# Minibinder mutations against an actinomycete aminoglycoside phosphotransferase domain-containing protein

Target: MAEDLAEFVLAMRSIPLEGAPKAYRGGPLTALGTATRSAIERLRAIPEENVDCDAVLRLWENALRAPGGEEARVWLHADLMPGNLLVDGERLSAVIDFGCMGAGDPACDLFPAWNLLADEARKVFREALNVDDATWSRGRARTLSQALIALPYYRNTNPAMSGNARYVIRTVLRETA

Starting binder, 63 residues: NYKELLEKVEKEFSKDPFWIKKFKQLVDAVFKKLKSKNEKSIESFIKGFYERYKEYKEKEEKQ

Predicted complex (target, then binder):
Amino acid sequence: MAEDLAEFVLAMRSIPLEGAPKAYRGGPLTALGTATRSAIERLRAIPEENVDCDAVLRLWENALRAPGGEEARVWLHADLMPGNLLVDGERLSAVIDFGCMGAGDPACDLFPAWNLLADEARKVFREALNVDDATWSRGRARTLSQALIALPYYRNTNPAMSGNARYVIRTVLRETA
Amino acid sequence: NYKELLEKVEKEFSKDPFWIKKFKQLVDAVFKKLKSKNEKSIESFIKGFYERYKEYKEKEEKQ
Repeated sequence: MAEDLAEFVLAMRSIPLEGAPKAYRGGPLTALGTATRSAIERLRAIPEENVDCDAVLRLWENALRAPGGEEARVWLHADLMPGNLLVDGERLSAVIDFGCMGAGDPACDLFPAWNLLADEARKVFREALNVDDATWSRGRARTLSQALIALPYYRNTNPAMSGNARYVIRTVLRETA
Repeated sequence: NYKELLEKVEKEFSKDPFWIKKFKQLVDAVFKKLKSKNEKSIESFIKGFYERYKEYKEKEEKQ
């Protein structure tokens, strides 16, 4: 699974960038700041979710201080959520929902590292993509931001989305502990 | 049926050889190089690429 996902991401990156449109999620990490902080404040008001809001805020703010690399541009799927990844046994059988695709920060296709893959598979995924620390930090922060926004939004209406958001938050905090 | 959708996309891109070239490059990179070929992925890719192309054209026309 991890190798199949990495192979897909590498194939996207092999495409020349000339004339590529911007991906929906390919912009700077700072553009997510207002929505991310607002989501954290919403979660402070929902203590039953047991989110360590101070820890996620620190992780977010540390990621904003990570050095460079946001200028890199590659072709992205930009929406690698579990619902867009069709599997057959342990193999990736299809990737769907390319509506966000375009050029942007390579960190934007790292979502499966924290929204799908377990710890050992995450290491295989990172190694296969040869992801440096700065890019890994941005990818982790983007994935965390999506989960922080999704959890208060879906907690009463969509168990699959809110359950995955809780998984992402736990996974990100465990990796950085 | 992804073949019918592919023919429709090629017709709509016939006025814009840049997008036809990009489409072929993406097909080659994603589906031929991966050896994992799936009609759902091809169909979804074609739909996504077409939607991004429409947004690009709408921006160009408003400028």

The site ran from a target helix bearing Phe8 and Met12, through a loop spanning Ile15 to Tyr24, to Trp75 and the stretch from Ala94 to Met101. The binder met it mainly with helices 2 and 3. Every structure and outcome here was computed, with nothing measured at the bench. Each design was made from the best so far, the incumbent, and compared with it.

## 1. S36V/N38T/K40L

S36V/N38T/K40L in the binder was expected to leave affinity about the same. Val36, in the loop before helix 3, packed on the target's Leu92, Ser93 and Ala94, and Leu40 settled against its Ile96, where the old residues had made only glancing contact. Thr38 largely gave up Asn38's hold on Ala94, so gains and losses may have cancelled. The starting binder remained the incumbent.

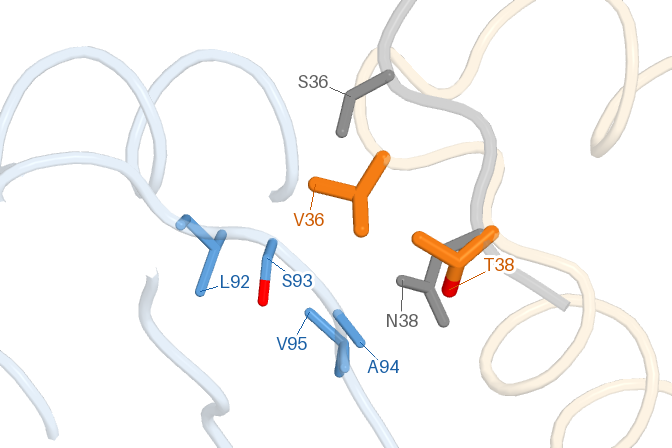
S36V and N38T beside target Leu92 to Val95, with old side chains gray, new ones orange and target residues blue. These views use one predicted model apiece and draw its polar contacts as dashes; the discussion ignores those that don't recur across predictions.

## 2. L34Y/S36T/R52Q

Introducing L34Y/S36T/R52Q lowered predicted affinity, and the mutations were dropped. No reliable pose emerged, so only the old contacts offered clues. Loop residue Leu34 had rested on target Phe8. Arg52, in helix 3, had packed on the target's Pro21, Tyr24 and Met101 and hydrogen-bonded to its backbone at Lys22 and Met101. A shorter, neutral glutamine probably could not bridge both loops.

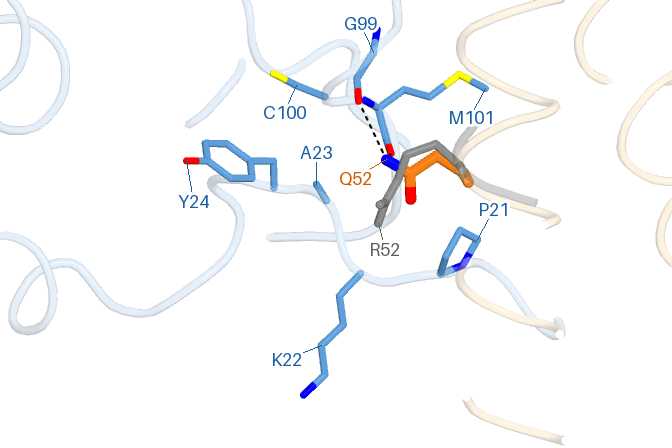
R52Q with target Pro21, Lys22, Tyr24 and Met101.

## 3. A29W/K40H/R52Q

Predicted effect on affinity, A29W/K40H/R52Q: detrimental. The pose was again uncertain and the incumbent stayed. The repeated loss of Arg52 was suspicious, but tryptophan could also have crowded the spot where helix 2's small Ala29 met target Ile15.

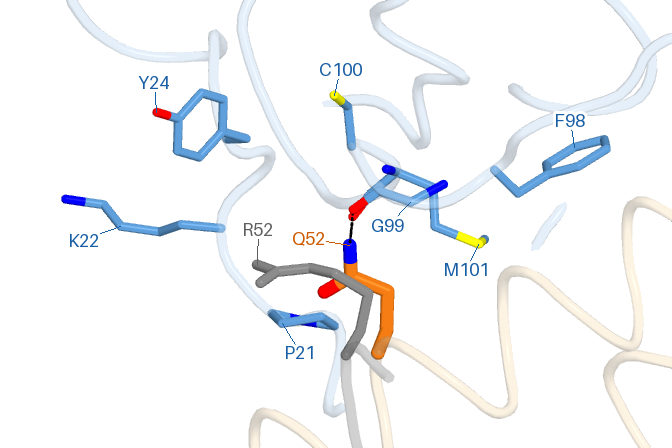
R52Q with target Pro21, Tyr24 and Phe98 to Met101.

## 4. F18V/K22L/S41T

Bearing F18V/K22L/S41T, the binder was predicted to bind more strongly and became the incumbent. In helix 3, Thr41 kept serine's hydrogen bond to the backbone of target Val95 and added packing on Phe98, plausibly through its extra methyl group. In helix 2, Leu22 traded lysine's bond to the target's Pro16 backbone for packing on Glu18, while Val18 lost phenylalanine's contacts with Glu18 and Gly19.

Elsewhere, binder Lys40 gained the target's Leu86, Ala94 and Ile96, while binder Trp19 and Val30 lost contacts. No single mutation could take the credit.

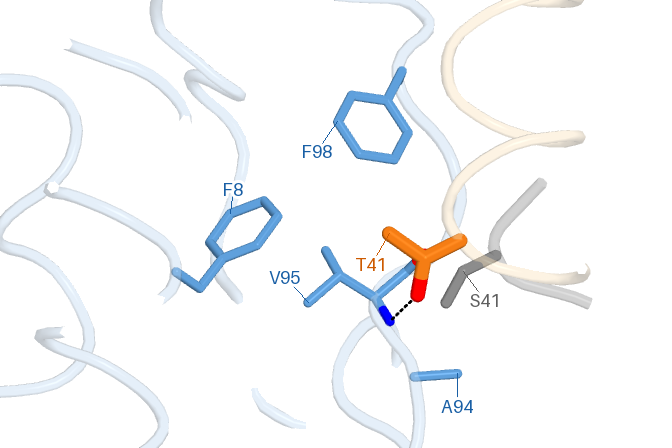
S41T with target Phe8, Ala94, Val95 and Phe98.

## 5. A29Q/S44I

A29Q/S44I likely disfavored complex formation, and strongly: no dependable pose was found, and the pair was discarded. Ser44 had lain against target Ile96 and Phe98, and Ala29 had grazed Ile15 and Pro16. Both mutations enlarged small residues facing the target, which may have held the helices away from it.

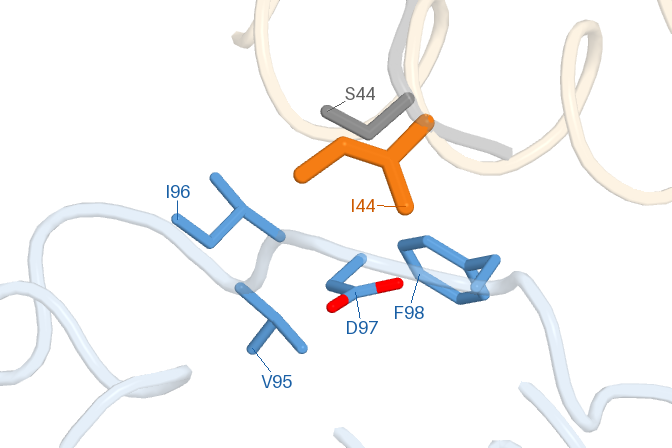
S44I, overlaid on the earlier design's pose, with target Val95 to Phe98.

## 6. L34N/F45W

L34N/F45W in the binder was expected to lower affinity sharply and was not kept. Phe45, in helix 3, had occupied a hydrophobic patch formed by the target's Met12, Ile15, Trp75, Phe98 and Met101. Tryptophan may have been too large there, and polar Asn34 a poor partner for target Phe8, though no trustworthy pose confirmed either idea.

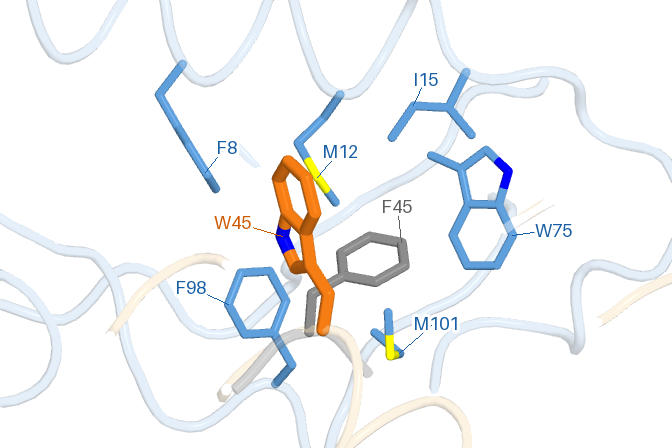
F45W, overlaid on the earlier design's pose, with target Met12, Ile15, Trp75, Phe98 and Met101.

## 7. L6F/L34T/K40L

Introducing L6F/L34T/K40L reduced predicted affinity and left the pose unresolved, so the incumbent stood. Leu34 and Lys40 had both touched the target, whereas Leu6, in helix 1, had no steady contact. A larger residue there might have disturbed the binder's own packing, but the contacts did not identify a cause.

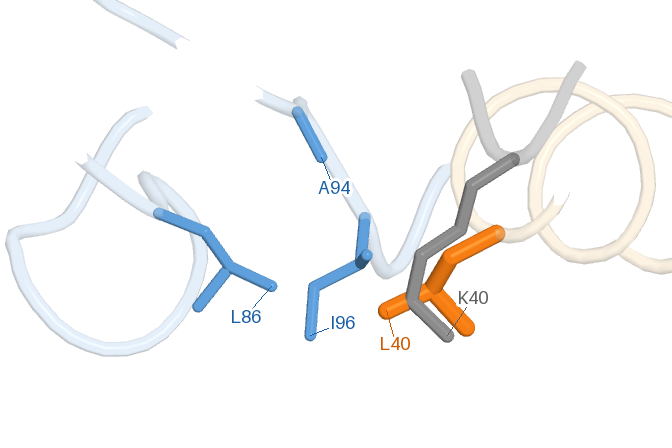
K40L with target Leu86, Ala94 and Ile96.

## 8. K33L/L34A/F45R

Predicted effect on affinity, K33L/L34A/F45R: strongly detrimental. The design had no credible pose and was set aside. Arg45 would have put a charge into the hydrophobic patch, which is usually costly. The binder's Lys33 packing on target Ser14 and Ile15 and its Leu34 packing on Phe8 were also at stake.

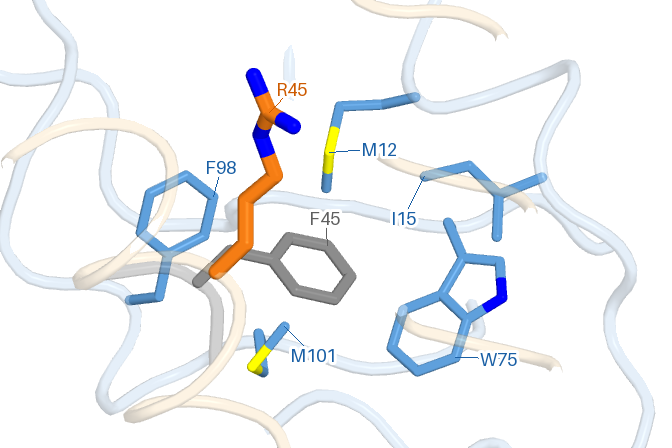
F45R, overlaid on the earlier design's pose, with target Met12, Ile15, Trp75, Phe98 and Met101.

## 9. A29E/L34I/F45Y

Bearing A29E/L34I/F45Y, the binder was predicted to bind far less strongly, could not be placed with confidence, and was dropped. Tyrosine would have added a hydroxyl among nonpolar target side chains, and Glu29 a charge beside target Ile15. Either could have hurt. Like the previous position 45 variants, this one also replaced Leu34, blurring the cause.

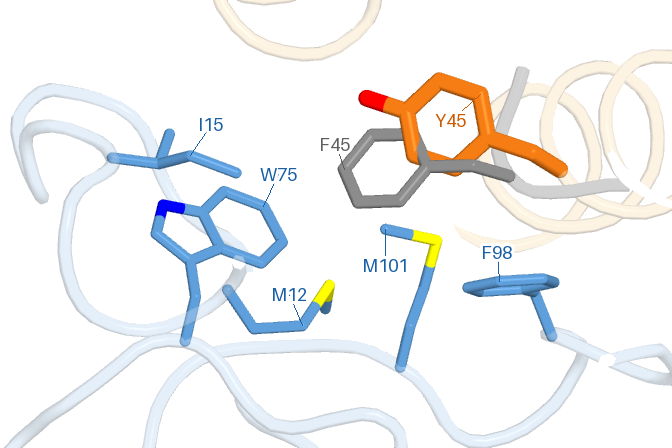
F45Y with target Met12, Ile15, Trp75, Phe98 and Met101.

## 10. F23L/L34T/F45L

F23L/L34T/F45L likely favored complex formation in the model, and this became the incumbent. Leu45 packed only on target Phe98 and Met101, a smaller footprint than phenylalanine's. Thr34 touched target Glu7 instead of Phe8, and position 23 had no steady contact before or after.

Meanwhile, binder Trp19, Gln25 and Leu26 gained packing on the target's Pro21, Pro16 and Met12, respectively. The smaller side chains may have let helix 2 seat better. L34T had also appeared in design 7, so its company evidently mattered.

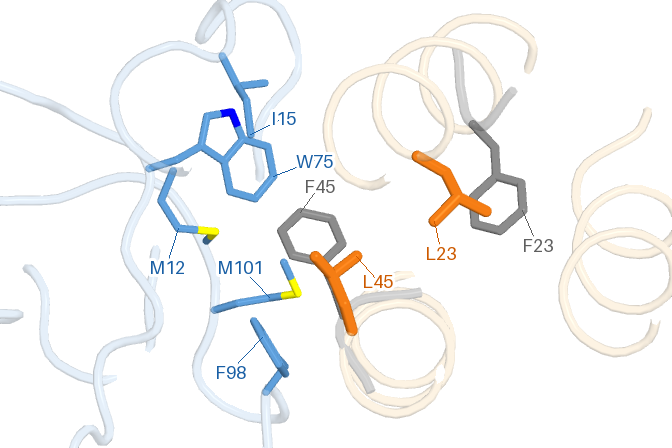
F45L and F23L with target Met12, Ile15, Trp75, Phe98 and Met101.

## 11. T34Y/G48E/R52N

T34Y/G48E/R52N in the binder was expected to lower affinity greatly; it gave no convincing pose and was rejected. Gly48, in helix 3, had skimmed the target's Phe98, Gly99 and Met101, perhaps leaving no room for glutamate. Asn52 was probably too short to reproduce arginine's backbone bonds, and Tyr34 added bulk near target Glu7.

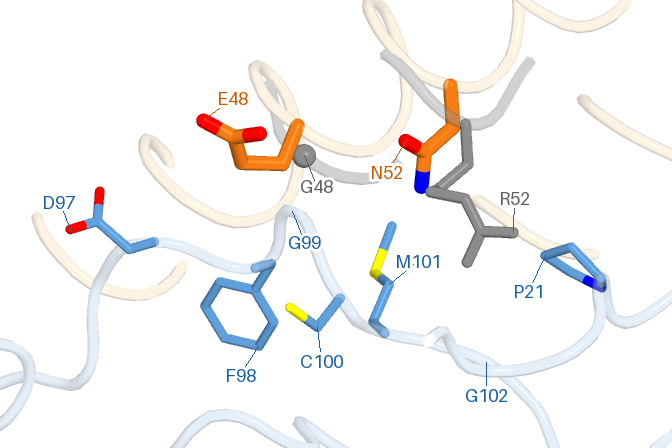
R52N and G48E with target Pro21 and Asp97 to Gly102.

## 12. L22M/K40L

Introducing L22M/K40L raised predicted affinity, making this the incumbent. Met22 kept the contacts Leu22 had by then made with target Gly19 and Trp75 and added Ala20, perhaps because an unbranched, flexible chain followed the loop better. Leu40 retained target Ala94 and Ile96 but not Leu86.

Binder Lys21 also formed a salt bridge with target Glu18, although binder Leu26 lost Met12 and Ser44 lost a bond to the Asp97 backbone. K40L had brought no gain in earlier combinations, which pointed tentatively to methionine.

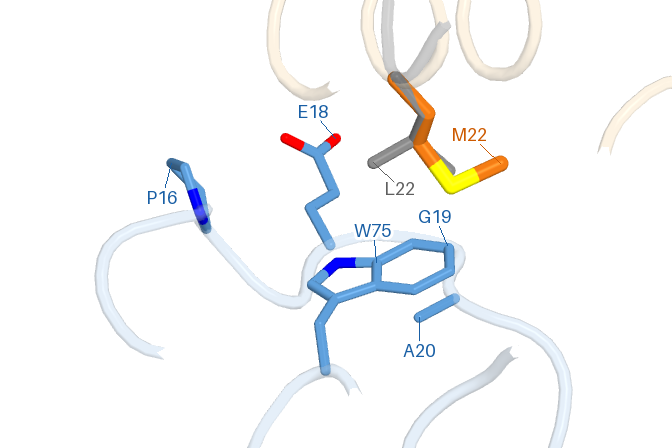
L22M with target Pro16, Glu18, Gly19, Ala20 and Trp75.

## 13. M22L/L45M

Predicted effect on affinity, M22L/L45M: detrimental, so the incumbent held. Leu22 touched only target Gly19, losing Ala20 and Trp75, and the binder's Lys21 salt bridge disappeared. Met45 packed on target Phe98 just as leucine had. This supported methionine at position 22, though L45M could have contributed.

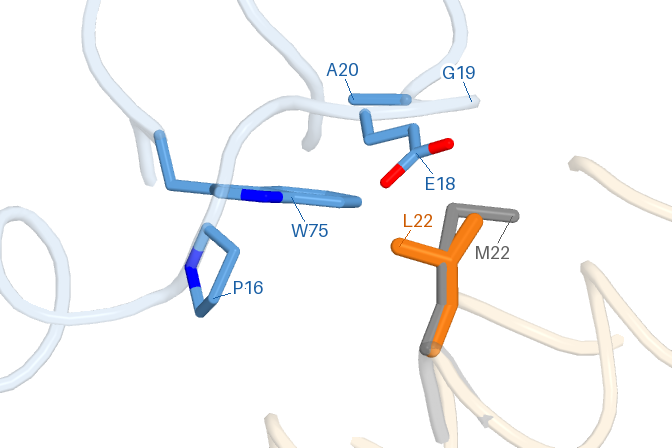
M22L with target Pro16, Glu18, Gly19, Ala20 and Trp75.

## 14. L26M/T34I/R52Q

Bearing L26M/T34I/R52Q, the binder was predicted to bind much less strongly and was not retained. Gln52 hydrogen-bonded to the target backbone at Gly99 and Met101 but no longer reached Pro21, Lys22 or Tyr24. Binder Met22 also lost target Ala20 and Trp75, and Lys33 lost its bond to Ser14.

Met26 preserved leucine's contacts, and Ile34 added target Phe8 and Ala11. The weakened hold on the target's Ile15 to Tyr24 loop therefore seemed the likeliest explanation.

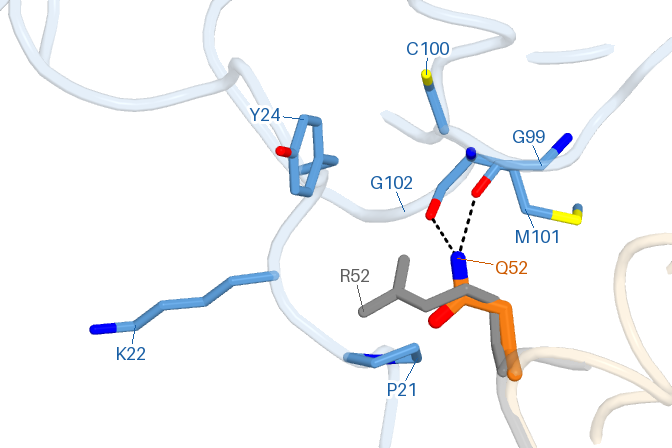
R52Q with target Pro21, Lys22, Tyr24 and Gly99 to Gly102.

## 15. K35S/E43K

K35S/E43K likely left complex formation essentially unaffected in the model and was not adopted. Loop residue Ser35 kept the backbone hydrogen bond to target Glu7, which needs no particular side chain, and replaced lysine's packing with a side-chain bond. Position 43 stayed clear of the target, and binder Leu26 regained Met12 without evident benefit.

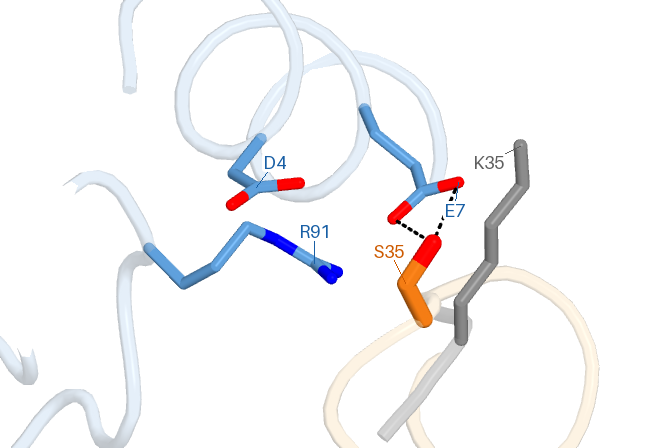
K35S with target Asp4, Glu7 and Arg91.

## 16. Q25N/K35S/F49A

Q25N/K35S/F49A in the binder was expected to leave affinity roughly intact, and the incumbent stayed. Asn25 still packed on target Pro16, and Ser35 behaved as before. Ala49 surrendered most of phenylalanine's packing on target Trp75 and Met101, and the binder's Lys21 salt bridge vanished. The contacts did not explain why these losses cost so little.

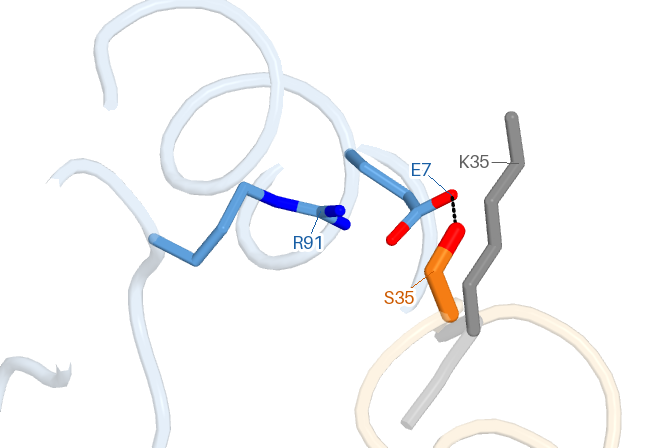
K35S with target Glu7 and Arg91.

## What the target wants

Design 12 was the overall best, with a confidently modelled interface and far better predicted binding than the start. It carried F18V/K22M/F23L/L34T/K40L/S41T/F45L.

Final sequence: NYKELLEKVEKEFSKDPVWIKMLKQLVDAVFKKTKSKNELTIESLIKGFYERYKEYKEKEEKQ

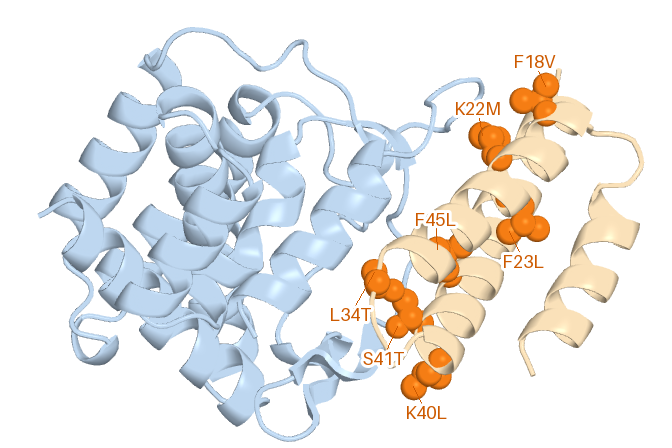
The final complex, with the target pale blue, the binder pale orange and side chains changed from the start as orange spheres.

The predictions favored a binder that held both target loops. Arginine at binder position 52 bridged them through backbone hydrogen bonds, and every design that shortened it fared worse, though always alongside other mutations. Flexible Met22 suited the target's Gly19, Ala20 and Trp75, with binder Leu26 covering Ile15, Trp75 and Met101. Around target Phe98, the preferred combination was Thr41, which also bonded to the Val95 backbone, and a moderately sized, nonpolar Leu45.

The models argued for keeping binder positions 29, 44 and 48 small and avoiding tryptophan, tyrosine or arginine at 45. Positions 34 and 40 depended on context, ending as threonine and leucine, while 25, 35, 43 and 49 tolerated the changes tried. Since mutations always came in groups, these preferences remain inferences.